# Minibinder variants against fructose-bisphosphatase

This site on fructose-bisphosphatase posed a problem of mixed chemistry. Nonpolar side chains on a helix and nearby strands lay among acidic and basic ones, so a binder had to cover greasy surface while leaving each charge a partner or access to water.

Target sequence: MRHLLAQIYFFVVTFLIDAVNPPLWLRYMDGRLKLLSAEIVDRIARRVKRESNKCFSKLGKTIDIGADGTPTKYVDRIAEDVAIKIIRNSNIRVNLLSEEAGFMDFNGEYTLVLDPLDGTRNAYRGIPFYSVSLAIGRNRLSDIEYGLVKNIPTGDVFVAEKNRGAFLNNRRISVYDYPYRDLVSSLTLGKNIDSKTLCLSKKHYVRSFGCVSLEMCMVATGALDFFLTGKEFMRVVDIAASTLIVREAGGFVKNIHGEELDMDLNLDERTSVVAACTEELIKEIVS

Starting binder, 65 residues: PEYLRIMRNVLRDHPFESLEEVAEILQDVVAYYNLDDDEKAIVAQAYEAYKDGEVDEFFDQFDDD

All structures and binding outcomes described here were predicted by computation, and none was measured. Each round mutated the parent, meaning the best design up to that point, and was judged against it.

## Round 1: D13L+P15N

Binder D13, at the end of helix 1, rested against target V157, and P15 in the following loop lay on target F167. The thing to know about D13L+P15N is that it greatly weakened the predicted interaction. The variant had no reliable docked position and was dropped. Losing proline may have loosened the loop, but this round could not separate the two mutations.

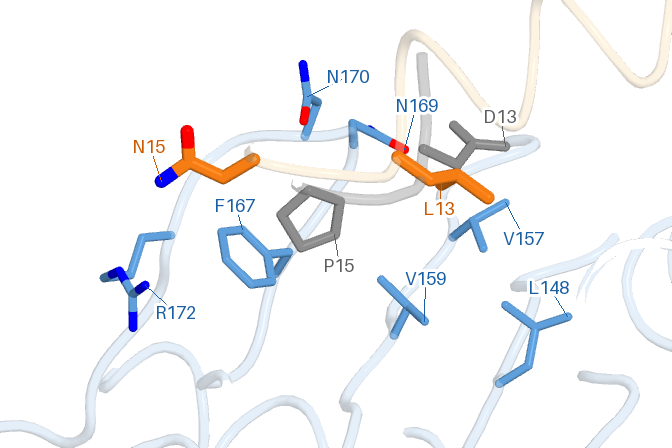
D13L+P15N near target V157, V159 and F167, with old side chains in gray, new ones in orange and target residues in blue. Here and below, any dashes link polar atoms that lie close in one sampled model; the text goes by what most predictions agree on, which may be fewer bonds.

## Round 2: V30S+Y32H

In binder helix 2, V30 had no lasting target contact, while Y32 touched target L35, L36, E39 and I92 and hydrogen-bonded to E39. Placed in the parent, V30S+Y32H seemed highly unfavorable to modelled binding. Its placement was uncertain. Histidine probably covered less of the nonpolar patch, and serine may also have destabilized the helix.

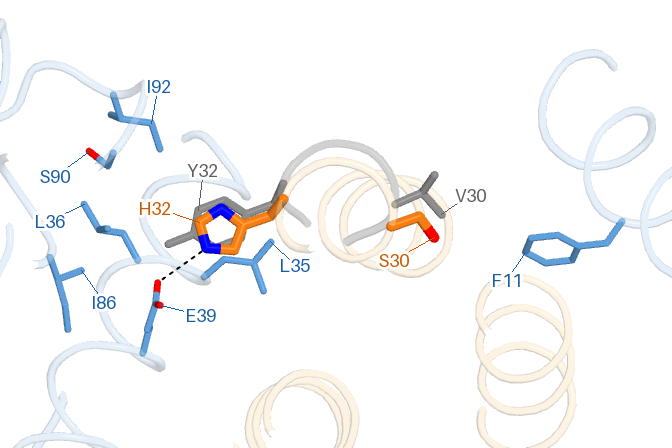
V30S+Y32H with target L35, L36, E39 and I92.

## Round 3: Q27N

Binder Q27, in helix 2, had no consistent partner on the target. The entry for Q27N was essentially no change from the parent in predicted binding. The shorter amide touched target L16, apparently to little effect, and the parent was retained.

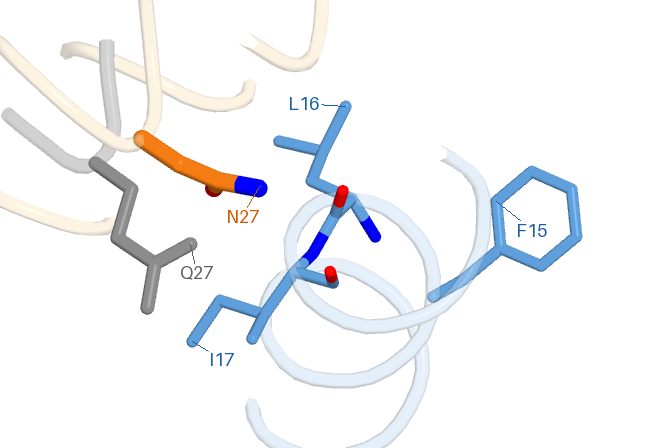
Q27N beside target F15, L16 and I17.

## Round 4: A23L

A23, also in binder helix 2, made no regular contact with the target. With A23L, the binder was predicted to bind less readily. Leucine found no steady partner either, so the contacts did not explain the decline.

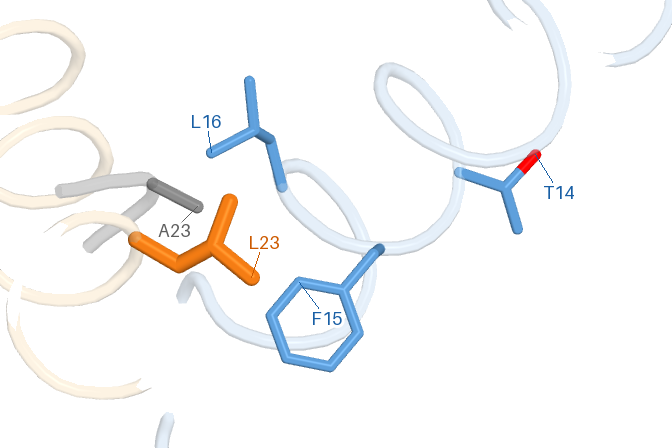
A23L with target T14, F15 and L16.

## Round 5: E17F

Binder loop residue E17 lay against target R164 and formed a salt bridge with it. E17F sharply weakened the computed interaction. No dependable complex emerged, plausibly because an aromatic ring could not replace the charge pairing with arginine.

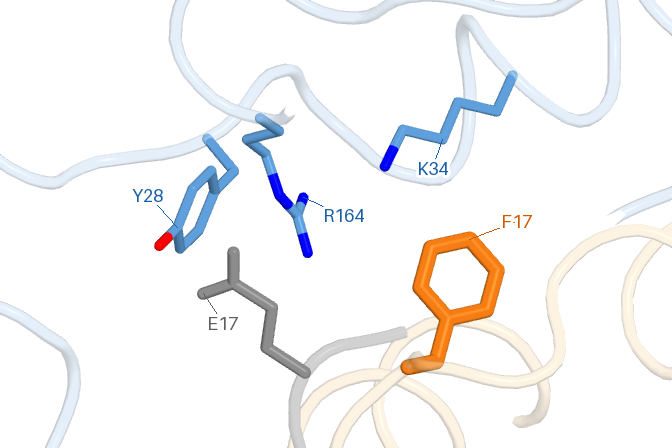
E17F laid onto the parent's pose, with target Y28, K34 and R164.

## Round 6: V29W

V29 in binder helix 2 sat against target L35. In the parent, V29W appeared strongly unfavorable to predicted binding. The variant could not be placed with confidence. Both residues are hydrophobic, so the likely difficulty was fitting an indole into a space suited to valine.

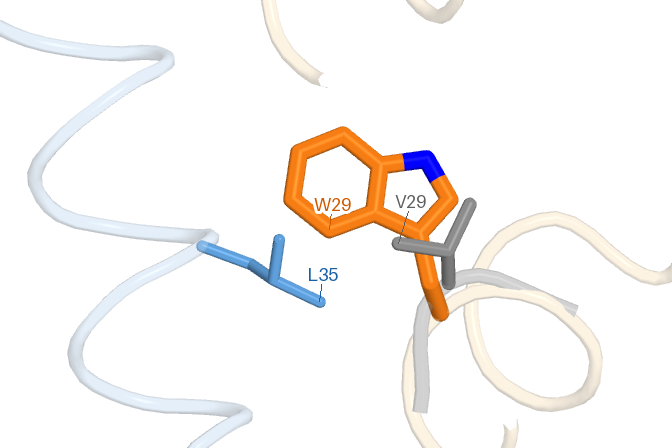
V29W superimposed on the parent's pose, beside target L35.

## Round 7: D28V+A41Y

Binder D28 in helix 2 touched target R32, whereas A41 in helix 3 had no stable target contact. D28V+A41Y registered as a regression from the parent in modelled binding. Its bound arrangement was unresolved. Removing an acid near arginine, or adding bulk to helix 3, could have been responsible.

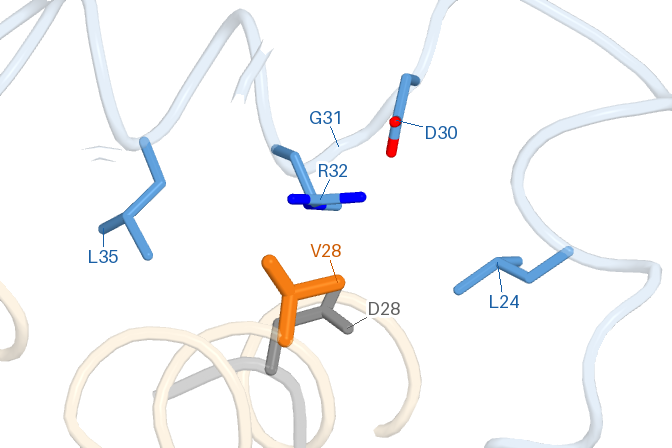
D28V with target D30, G31, R32 and L35.

## Round 8: R5A

R5 in binder helix 1 formed a salt bridge with target D42, although it also lay near the positive target R46. Carrying R5A, the binder was expected to bind far less readily. No trustworthy pose remained, suggesting that the salt bridge had outweighed any repulsion.

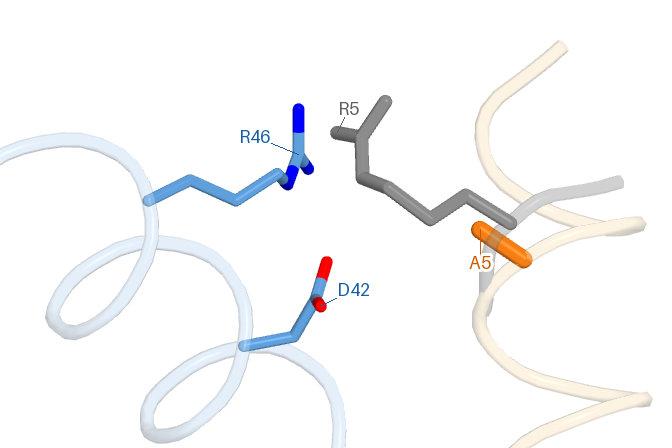
R5A with target D42 and R46.

## Round 9: E21N+I25Y

In binder helix 2, E21 paired with target K34 and R164, close to the like charge of target E161. Binder I25 fitted against target G31, K34 and L35. The main point about E21N+I25Y is that it severely weakened the predicted interaction. The new contacts could not be established. Lost salt bridges and crowding by tyrosine were both plausible causes.

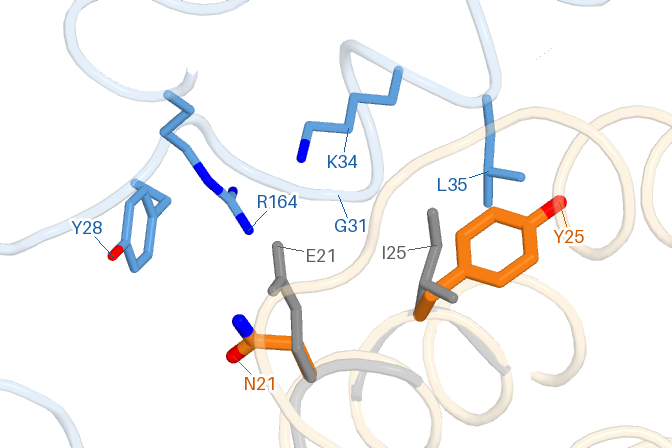
E21N+I25Y laid onto the parent's pose, with target G31, K34, L35 and R164.

## Round 10: H14L+Q27N

Binder loop residue H14 touched target Y146 and V159 and hydrogen-bonded to Y146, while binder Q27 had no steady partner. Placed in the parent, H14L+Q27N seemed favorable to predicted binding, and the variant became the new parent.

L14 settled against target K34 and V159, and N27 touched target I17. Binder R5 added packing against target D42, and binder E21 was no longer close to target E161. Since Q27N alone had made little difference, H14L probably supplied the gain. Leucine may have suited valine and the hydrocarbon stem of lysine well enough to offset the lost hydrogen bond.

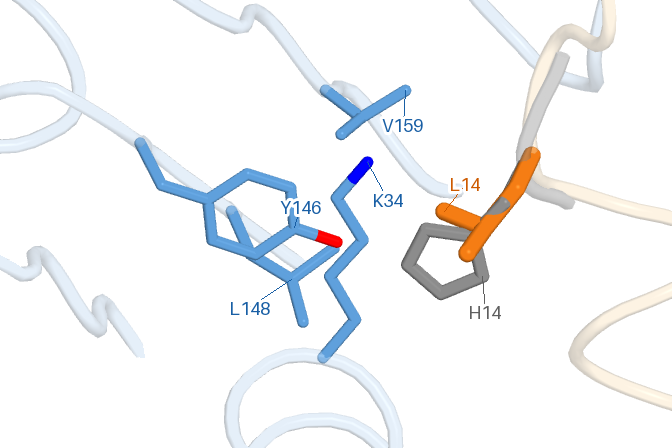
H14L among target K34, Y146, L148 and V159.

## Round 11: D13L+E48F

Binder D13 contacted target V157, and E48 in binder helix 3 had no persistent contact. The entry for D13L+E48F was a large predicted regression from the new parent.

L13 touched target V157 and N169 and made a backbone-to-backbone hydrogen bond with target N170, while F48 reached target V12. Binder E24 gained a salt bridge to target R27, but binder L14 lost its contact with target K34. The added contacts may have reflected a shifted, poorer fit, though neither mutation could be blamed alone.

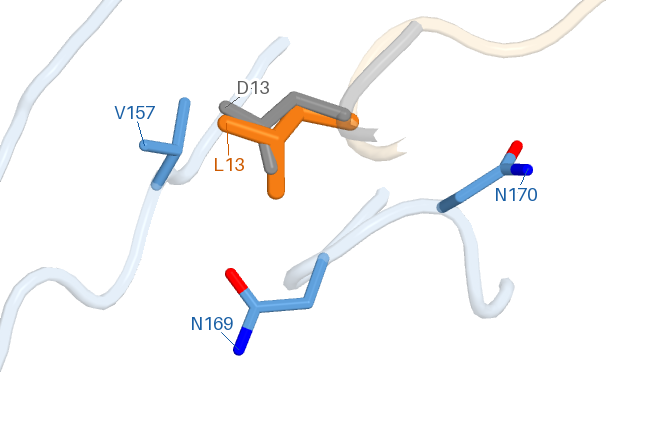
D13L with target V157, N169 and N170.

## Round 12: E17F

Binder E17 still leaned on target R164 and paired with its charge. With E17F in this parent, the binder was modelled as binding much less readily. As in round 5, it had no reliable position, which again pointed to a need for the acid.

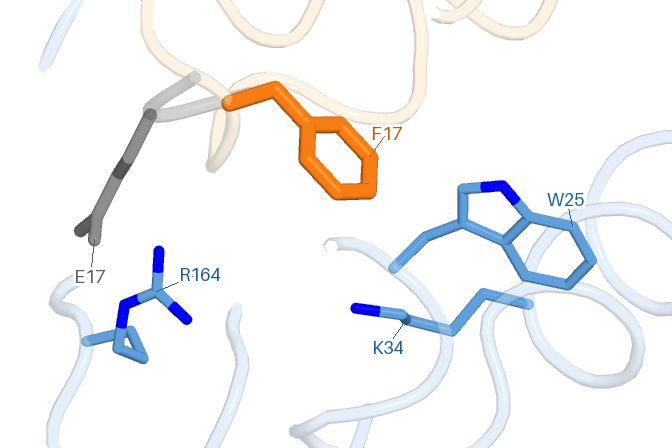
E17F with target W25, K34 and R164.

## Round 13: D28E

In this parent, binder D28 lay against target G31 and R32, near the negative target D30. D28E greatly weakened the computed interaction and left the docking uncertain. Charge was conserved, so length probably mattered: glutamate may have crowded the site or approached target D30. The earlier variant carrying valine here was also consistent with a preference for aspartate.

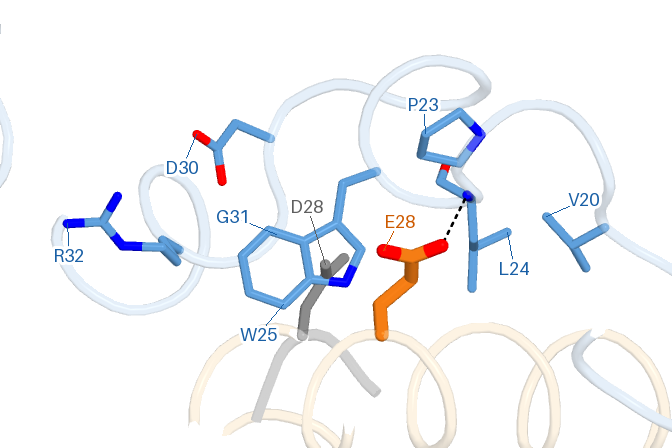
D28E with target D30, G31 and R32.

## Round 14: P15N

Binder P15 rested on the ring of target F167. On its own, P15N appeared very unfavorable to predicted binding. No convincing pose was found. Proline likely provided both a nonpolar face and a restrained backbone, and its loss could have sufficed to explain round 1.

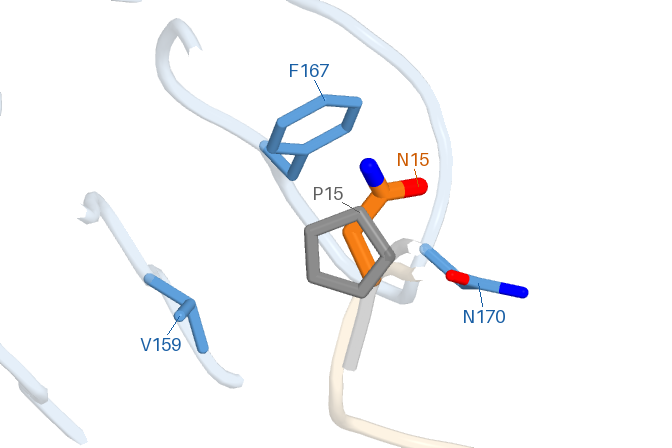
P15N with target V159, F167 and N170.

## Round 15: E17D

Binder E17 met target R164 through both packing and a salt bridge. E17D registered as an improvement in predicted binding and was carried forward. D17 kept the salt bridge and added a hydrogen bond to target Y28, while binder E2 gained packing against target E39. Unlike phenylalanine, aspartate preserved the charge, and its shorter reach may have positioned that charge better.

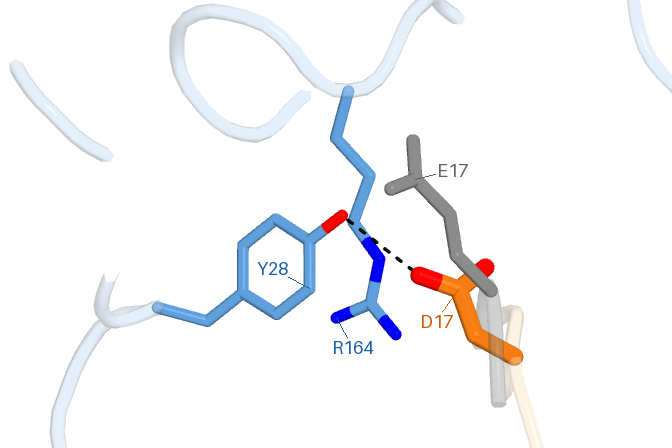
E17D with target Y28 and R164.

## Round 16: D63P

D63, in the loop at the binder's C-terminus, had no sustained target contact. With D63P, the binder was predicted to bind far more readily, and the mutation was kept. Proline made no steady contact either, leaving the gain unexplained by the interface. A stiffer or less acidic tail was one possibility.

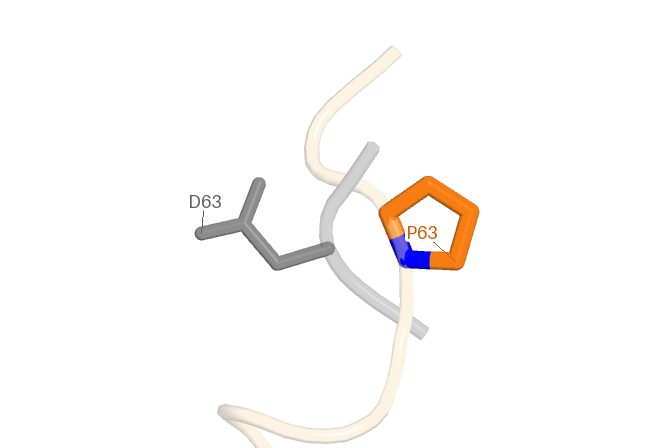
D63P, with no target residue close enough to be drawn.

## The design carrying H14L+E17D+Q27N+D63P

The best design combined the mutations from rounds 10, 15 and 16. It ranked far above the start in predicted binding, and its interface was modelled with confidence.

Final sequence: PEYLRIMRNVLRDLPFDSLEEVAEILNDVVAYYNLDDDEKAIVAQAYEAYKDGEVDEFFDQFPDD

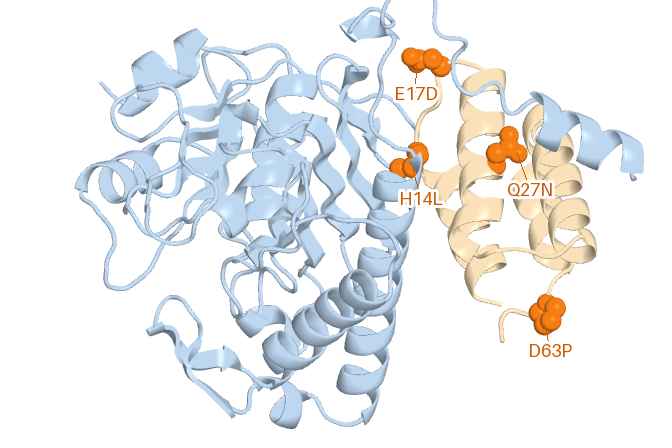
The whole final complex, with the target in pale blue, the binder in pale orange and side chains that differ from the start as orange spheres.

## What the predictions favored

Along the target helix, the predictions favored nonpolar cover for L35, supplied by binder I25, V29 and Y32, with the tyrosine also hydrogen-bonding to target E39. Of these, only V29 was varied alone. Toward the strands, they favored leucine at binder position 14, against target K34 and V159, and proline at 15, against target F167.

Around these patches, the preferred designs matched charges: binder R5 with target D42, and binder D17 and E21 with target R164. Length mattered too, since aspartate outperformed glutamate at binder positions 17 and 28. Away from the interface, proline was favored at binder position 63.

The binder changes to avoid, on these predictions, were removing those salt bridges, replacing P15, lengthening D28, and adding bulk at 23 or 29. Additional hydrophobic contacts were not in themselves a sign of better predicted binding.